# Mutating a minibinder against a DinB-like protein

The target was a DinB-like domain-containing protein from a Chloroflexota bacterium.

Target sequence: MSLQSTYDEQVSAMATMLAQQVGSLDDATLAKRPGPALNPIGFIQWHILRIWDLDLNLLIKGGAPETDAWHRGGYGDEIGYEPIGIGPGGTGLGFGYTDAEVDAVPYRADVLSRYQQQLVDETKSYLAGATNEDLQRAFELRGEPTSVAGRLQHVVAHSWNHIGEIRLTKGLLGYPDPTTPPRS

Starting binder sequence: MFDYEKWENAKNKEELAELLEEVIKTAKEIHEELEGSKSTNERFIAAMNKGLAKALTKHLEKVRNSSEEELPKLIEEVLRSLKGFEYMLLYGF

Predicted starting complex, target first:
């Protein structure tokens, strides 16, 4: 199995699970907090996609933040929202948001679904054109060694961590996860 | 990276504005120095500093347009941005 097919399979499995977890949720449910100091599902999904976008388009491909998938998709203009706060180029990732700033994001299921599919498509397109040497290309990030493969692995691991958070949040809101074992 | 006690103890809008102006200037200088680098790490640092400068410029505008009675809330909002920047730059996501 090639490195390209390995990462394609890992990203596909993660993206399939994410789509399963959020695909039936309407905008109101995506915006609903399960409790004080907890984030709505829409925020968690949006954060997954923003970090995926950063890894793929800024760190792997070397593009500018202003030309990432979020901007090329025109999603901010469509929903009347510019991501605020701390992030590369001034395009926020969800870090440092107050509860009010989290609540102000317009969590639209249709937009989040299209943004996610764009990232899936762009990741697969990148992998289809990448050599093993491309995937093994090493560089430094925040003083630590990493590689293109390392950032793809981070996309997968970071997203699965937050998918777990989404599954827990669905349970708190009363939306059972069909993959959760029955309670004893 | 930031002396958070110094920010927490800003006594008035002018002190908070001066702190913001200093960091905005430094962030812009770092961005300009590093934005064309061949190093992925340095381009990441540059992009983060561009973002910091933009976020703190918005805070500065709000500070200048707010009353002194709002100072504690303004400080809280600035600290949240500084902590978010520090987290992203040092620890990742």
């Amino acid at each position: 199995m090639s490195l390209q097919s390995t990462y394609d399979e890992q990203v596909s499995a993660m993206a399939t699970m994410l789509a399963q977890q959020v695909g039936s949720l309407d905008d109101a449910t995506l915006a609903k907090r399960p409790g004080p100091a907890l984030n709505p599902i829409g925020f968690i999904q949006w954060h997954i996609l923003r970090i995926w976008d950063l890894d793929l388009n800024l760190l792997i491909k070397g593009g500018a933040p202003e030309t990432d998938a979020w901007h090329r998709g025109g999603y901010g203009d469509e929903i009347g929202y510019e991501p605020i706060g701390i992030g590369p180029g001034g395009t926020g990732l969800g870090f440092g948001y107050t509860d009010a700033e989290v609540d102000a994001v317009p969590y639209r299921a249709d937009v989040l679904s299209r943004y996610q599919q764009q990232l899936v498509d762009e990741t697969k397109s990148y992998l289809a054109g990448a050599t093993n040497e491309d995937l093994q290309r090493a560089f430094e990030l925040r003083g630590e060694p990493t590689s293109v493969a390392g950032r793809l692995q981070h996309v997968v691991a970071h997203s699965w961590n937050h998918i777990g958070e989404i599954r827990l949040t669905k349970g708190l809101l009363g939306y059972p996860d069909p993959t959760t074992p029955p309670r004893s | 990276m930031f002396d958070y006690e110094k920010w927490e103890n800003a006594k008035n809008k002018e002190e908070l504005a001066e702190l913001l102006e200093e960091v905005i200037k430094t962030a812009k200088e770092i961005h300009e120095e590093l934005e064309g680098s061949k190093s992925t790490n340095e381009r990441f640092i540059a992009a983060m500093n561009k973002g910091l400068a933009k976020a703190l410029t918005k805070h500065l505008e709000k500070v200048r347009n707010s009353s002194e009675e709002e100072l504690p809330k303004l400080i809280e909002e600035v600290l949240r941005s500084l902590k978010g920047f520090e987290y992203m730059l040092l620890y990742g996501f």

All structures and binding effects here were computed, and none was tested by experiment.

Mutant 1. F44E replaced a phenylalanine in binder helix 3 that rested against target L59, L141 and R142. Introducing it sharply lowered the predicted affinity relative to the starting design, which remained the baseline. The mutant could not be placed reliably on the target. The likely cause was the exchange of a nonpolar ring for a charge that is costly to bury between leucines.

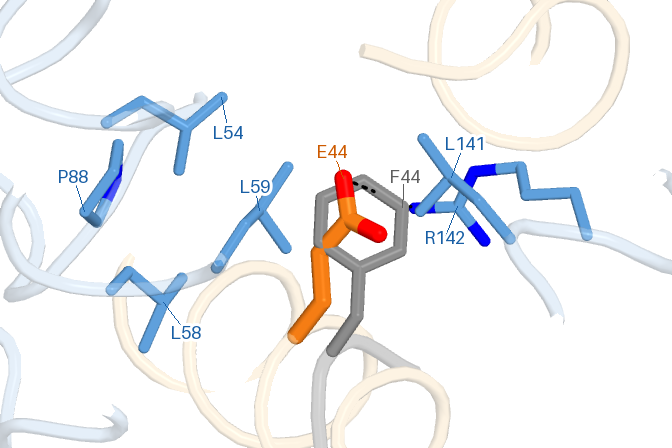
F44E beside target L59, L141 and R142, with the old side chain gray, the new one orange and target residues blue. Here and below, any dashes link polar atoms that lie close in one sampled model; a bond that most other predictions lack is treated as absent in the text.

Mutant 2. M48I changed a helix 3 residue lying on target G87 and P88, and F93Y changed the binder's last residue, nestled among target I51, L54, F95 and H154. The predicted verdict was weaker binding. I48 kept only P88, while Y93 retained the ring's contacts and added hydrogen bonds to target D55 and H154. Shedding water from the hydroxyl may have cost more than these bonds returned, or isoleucine may have fitted the loop poorly.

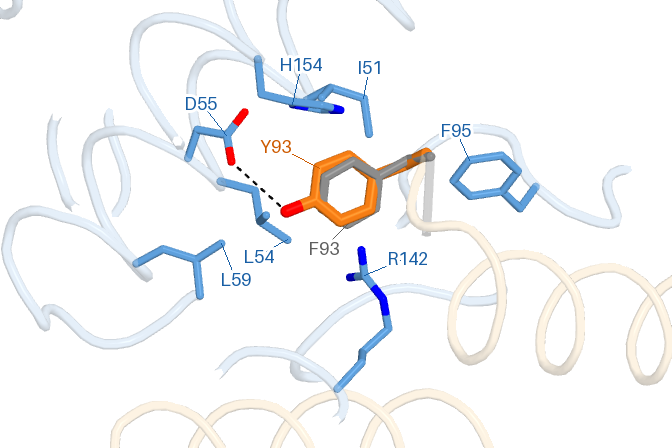
F93Y among target I51, L54, D55, F95 and H154.

Mutant 3. T40N altered a helix 3 contact with target L59 and F139, while L90Y altered a helix 4 residue that only grazed target R142. With both adopted, the binder was predicted to hold much more loosely. N40 still met F139 but hydrogen-bonded to the backbone of L59 instead of packing against it, and Y90 remained peripheral. A polar amide plausibly suited this greasy patch poorly, although the mutations were not separated.

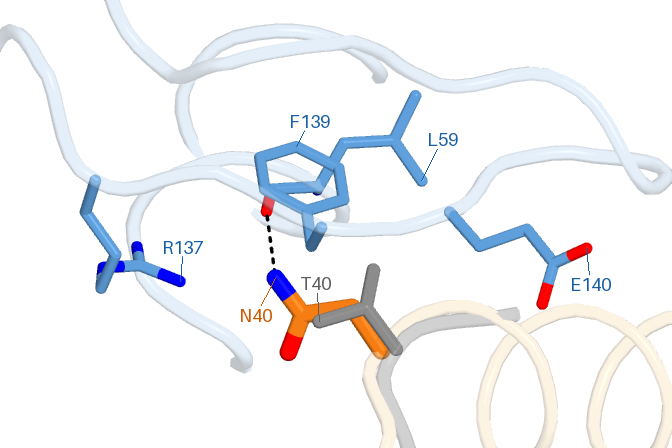
T40N beside target L59 and F139.

Mutant 4. N41F replaced a helix 3 asparagine that touched target E140 and L141 and hydrogen-bonded to the backbones of E140 and R142. G84E added a side chain on helix 4, at the fringe of target I86. Relative to the baseline, the pair was predicted to bind worse. F41 leaned on L141 and R142 without those hydrogen bonds, while E84 met target G85 and I86 and bonded to the latter's backbone. The loss at binder position 41 may have outweighed the new bonds elsewhere.

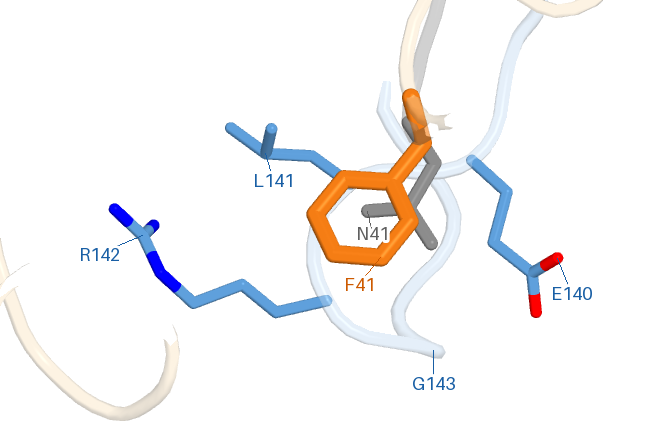
N41F beside target E140, L141 and R142.

Mutant 5. A47I and L52K both lay in binder helix 3. A47 had touched target P88 and shared a backbone hydrogen bond with G89, while L52 hardly reached target I86. With both in place, predicted binding fell steeply. I47 now met target L58 and P65, K52 took over the bond to G89, and binder M48 left target G87 and P88. This suggested that the helix and target loop had shifted against each other, through either mutation or both.

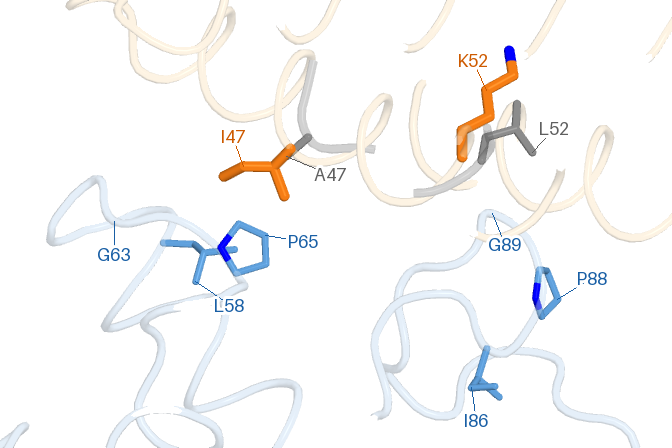
A47I and L52K near target L58, P65, I86, P88 and G89.

Mutant 6. N41L, A47K, L52I and Y91D came together. Binder N41 had held target E140 to R142, and A47 had held target P88 and G89, whereas L52 and Y91 only brushed target I86 and R142, respectively. Introducing the set greatly lowered predicted affinity. No dependable bound arrangement emerged, so contacts could not explain the result, though losing the N41 amide was one plausible contributor.

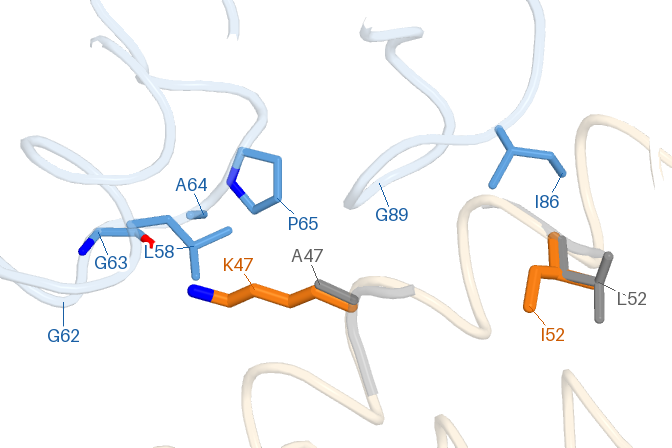
A47K and L52I laid onto the earlier design's pose, near target L58, P65, I86 and G89.

Mutant 7. T40A shortened the binder side chain on target L59 and F139, and F93Q replaced the ring among target I51, L54, F95 and H154. The computed verdict was that binding worsened. A40 made no lasting contact, and Q93 kept only F95. Both mutations removed nonpolar surface from hydrophobic patches, which probably explained the decline, though their shares were unknown.

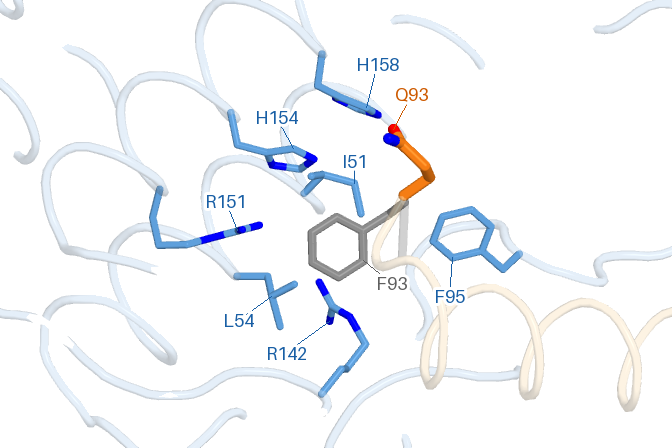
F93Q among target I51, L54, F95 and H154.

Mutant 8. N41Y changed the binder's link to target E140 through R142. On helix 4, S81E and F85R changed residues on target I86, and M88K changed one on target L93 and F95. Once these were adopted, the binder was predicted to bind far more loosely, so the starting design was still the baseline. Its placement was too uncertain to read, but crowding charges against nonpolar residues may have hurt, as may replacing N41.

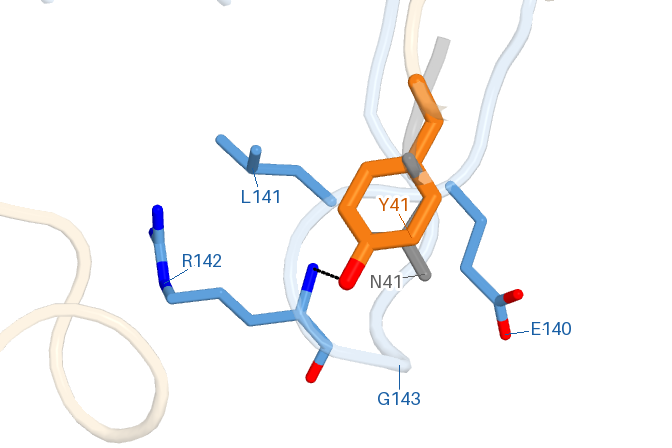
N41Y beside target E140, L141 and R142.

Mutant 9. M88I replaced the helix 4 methionine on target L93 and F95, and Y91K replaced a tyrosine just within reach of target R142. Relative to the baseline, the pair was predicted to bind better, and both were carried forward. I88 lay against target I86 and F95, while K91 stayed marginal. A less flexible side chain that was still hydrophobic may have helped at position 88, but neither mutation was tried alone.

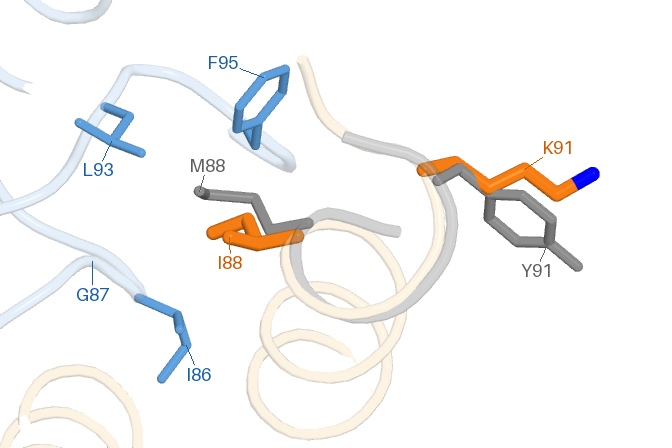
M88I and Y91K with target I86, L93 and F95.

Mutant 10. This mutant combined T40I, R43K, A55E and F85H. Binder T40 had rested on target L59 and F139, and F85 on target I86, while R43 and A55 only skimmed target G62 and I86, respectively. With all four in place, predicted binding rose, and they joined the baseline. I40 and H85 kept the same partners, K43 settled against G62, and E55 reached target G85 and I86. A greasier residue at 40 and fuller coverage of the loops were both possible reasons.

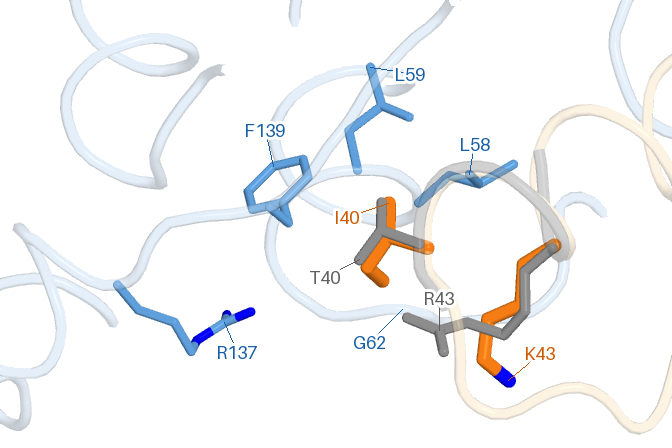
T40I and R43K near target L59, G62 and F139.

Mutant 11. I40V and E55D shortened the binder residues on target L59 and F139 and on G85 and I86. R80K replaced an arginine bonded to the target's G96 backbone and salt-bridged to E101, and G92P altered the binder's tail near target R142. Introducing them cut predicted affinity severely. V40 kept its partners, but D55 and K80 scarcely reached the target, and P92 stayed marginal. Lost reach was a plausible cause, as was a tail stiffened by proline.

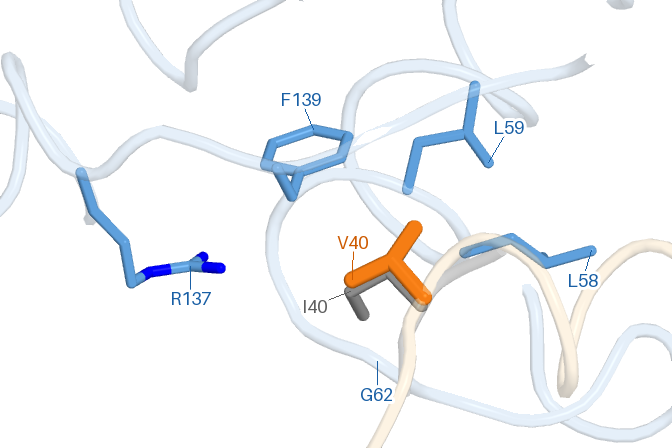
I40V beside target L59 and F139.

Mutant 12. G84T gave a side chain to a helix 4 glycine that had little contact with target I86. The predicted verdict was improved binding, and the mutation entered the baseline. T84 fitted against target I86 and F95, although binder R80 lost its polar links to target G96 and E101. This gain belonged to a single mutation, and the compact threonine probably filled a gap between nonpolar side chains.

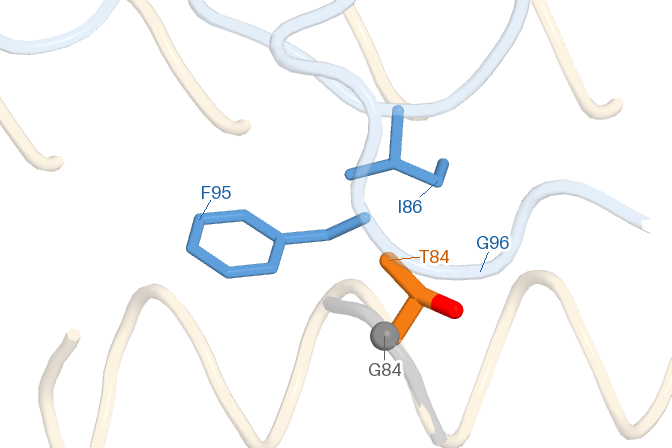
G84T beside target I86, F95 and G96.

Mutant 13. E33A changed a helix 2 residue with no persistent target contact, and K43R restored arginine where the binder touched target G62. With both adopted, the binder was predicted to bind about as before, so neither was kept. A33 stayed out of contact, and R43 hydrogen-bonded to the G62 backbone, while binder F44 and K50 lost some packing. A bond that competes with water may have offered little net gain.

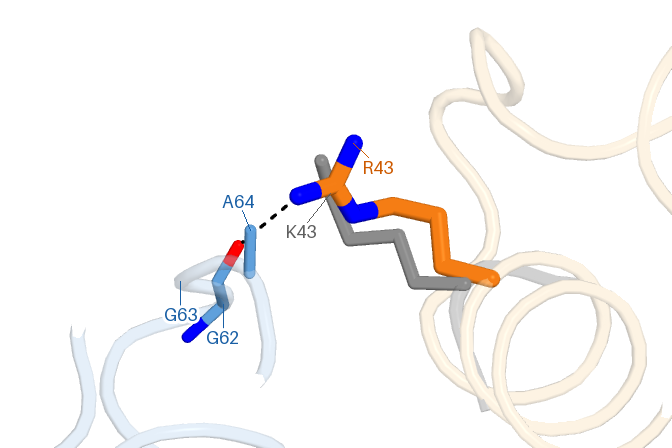
K43R beside target G62, G63 and A64.

Mutant 14. Y87M replaced a helix 4 tyrosine lying against target F95. Relative to the baseline, it was expected to bind about equally and was not retained. M87 still touched F95, while binder I88 gained a backbone hydrogen bond to target R142 and binder F93 lost target L54. Methionine apparently supplied enough nonpolar surface to stand in for the ring.

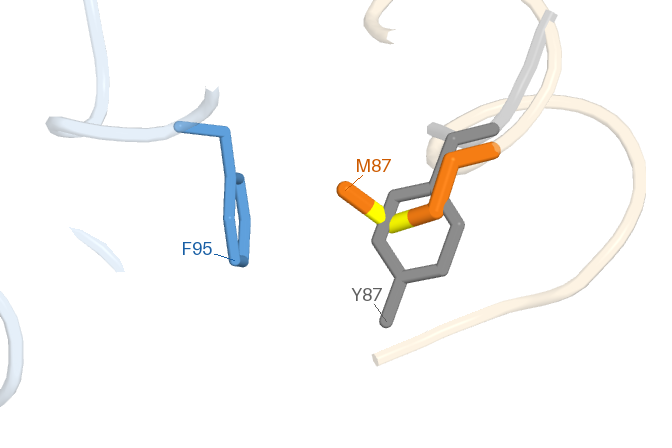
Y87M beside target F95.

Mutant 15. A47D changed the binder alanine that by now touched target P65 and P88 and bonded to G89. L89I changed a helix 4 residue at the edge of target R142. With both in place, predicted binding stayed level, and the baseline stood. D47 preserved the alanine's contacts, and I89 remained peripheral. The bond to G89 ran between backbones, which probably helped it survive a different side chain.

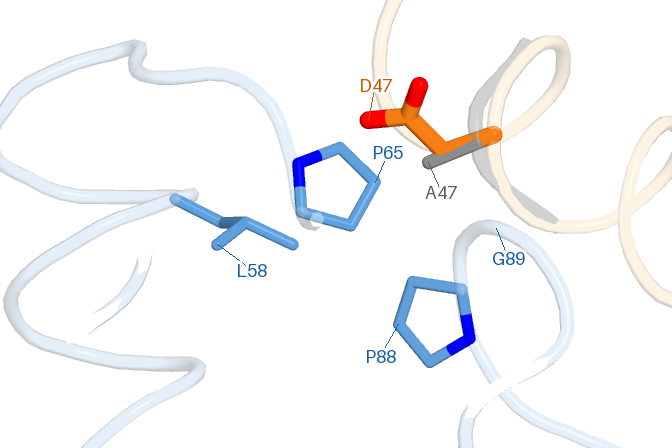
A47D near target P65, P88 and G89.

Mutant 16. A47Y enlarged that same alanine beside target P65, P88 and G89, and G92E added a charge where the binder's tail grazed target R142. Introducing them left predicted affinity about unchanged, and neither was kept. Y47 added target L58 and A64 to its contacts, and E92 formed a salt bridge with R142. These gains may have been offset as binder K43 and F93 lost packing against target G62 and H154, respectively.

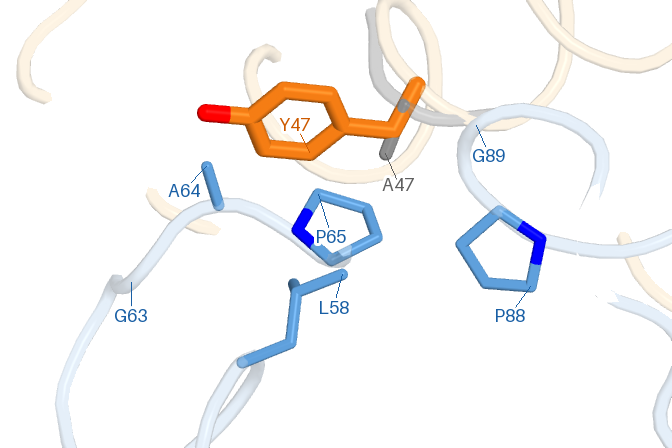
A47Y among target L58, A64, P65 and P88.

Mutant 17. E55L replaced the helix 3 glutamate lying along target G85 and I86. The modelled verdict was steady binding, so glutamate stayed. L55 kept those neighbors and added target I84 and G90, while binder K50 slipped off target G89. The tie suggested that reaching this loop mattered more than carrying a charge.

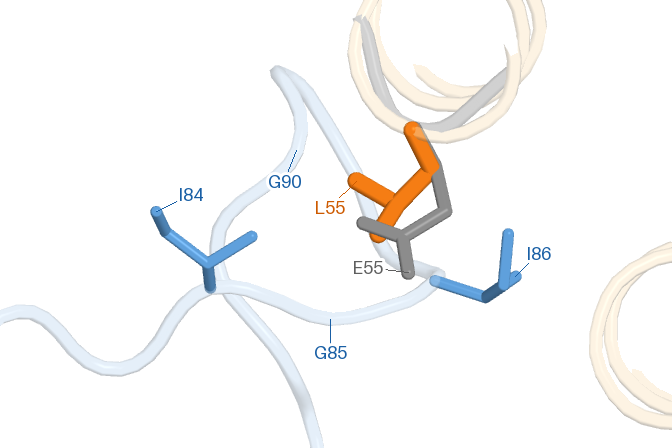
E55L beside target I84, G85, I86 and G90.

Mutant 18. K43S shortened the helix 3 lysine that touched target G62. Once it was adopted, the binder was predicted to bind much as before, and the baseline was left alone. S43 had no stable target contact, and binder F44 lost target L58. The contact with G62 therefore seemed to contribute little.

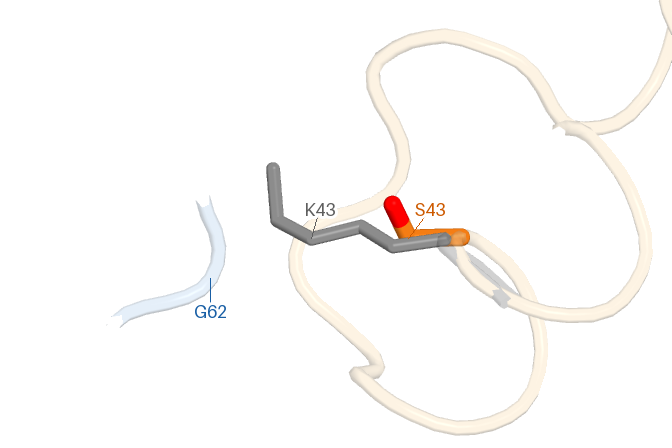
K43S near target G62.

The best design overall was mutant 12, which carried T40I, R43K, A55E, G84T, F85H, M88I and Y91K. It was predicted to bind far better than the starting binder, and its interface was modelled with confidence.

Final binder sequence: MFDYEKWENAKNKEELAELLEEVIKTAKEIHEELEGSKSINEKFIAAMNKGLAKELTKHLEKVRNSSEEELPKLIEEVLRSLKTHEYILLKGF

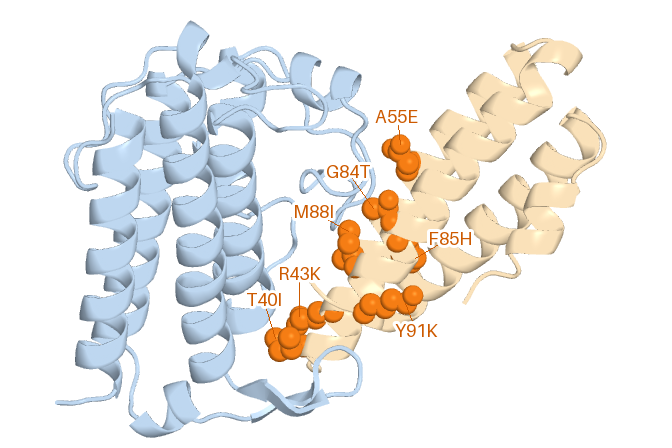
The final complex, with the target pale blue, the binder pale orange and side chains that differ from the start as orange spheres.

The predictions favored a binder that covered the target's hydrophobic patches with helices 3 and 4 and its tail. That meant phenylalanine at binder position 44 against target L59 and L141, and probably isoleucine at 40 and phenylalanine at 93. Around target I86 and F95, they favored a compact threonine at binder position 84, tyrosine or methionine at 87, isoleucine at 88, and a side chain as long as glutamate or leucine at 55. The choices at 40, 55, 88 and 93 rested largely on combined mutations.

The favored designs also kept hydrogen bonds to the target backbone, from binder N41 to R142 and from binder positions 47 and 54 to G89. Binder position 43 tolerated arginine or serine, and 47 tolerated aspartate or tyrosine. The predictions argued against glutamate at 44 and, less directly, against polar replacements at 40 and 93, replacing N41, lysine at 52, or clustered charges facing target I86 and F95. An added hydrogen bond or salt bridge was no guarantee of better predicted binding.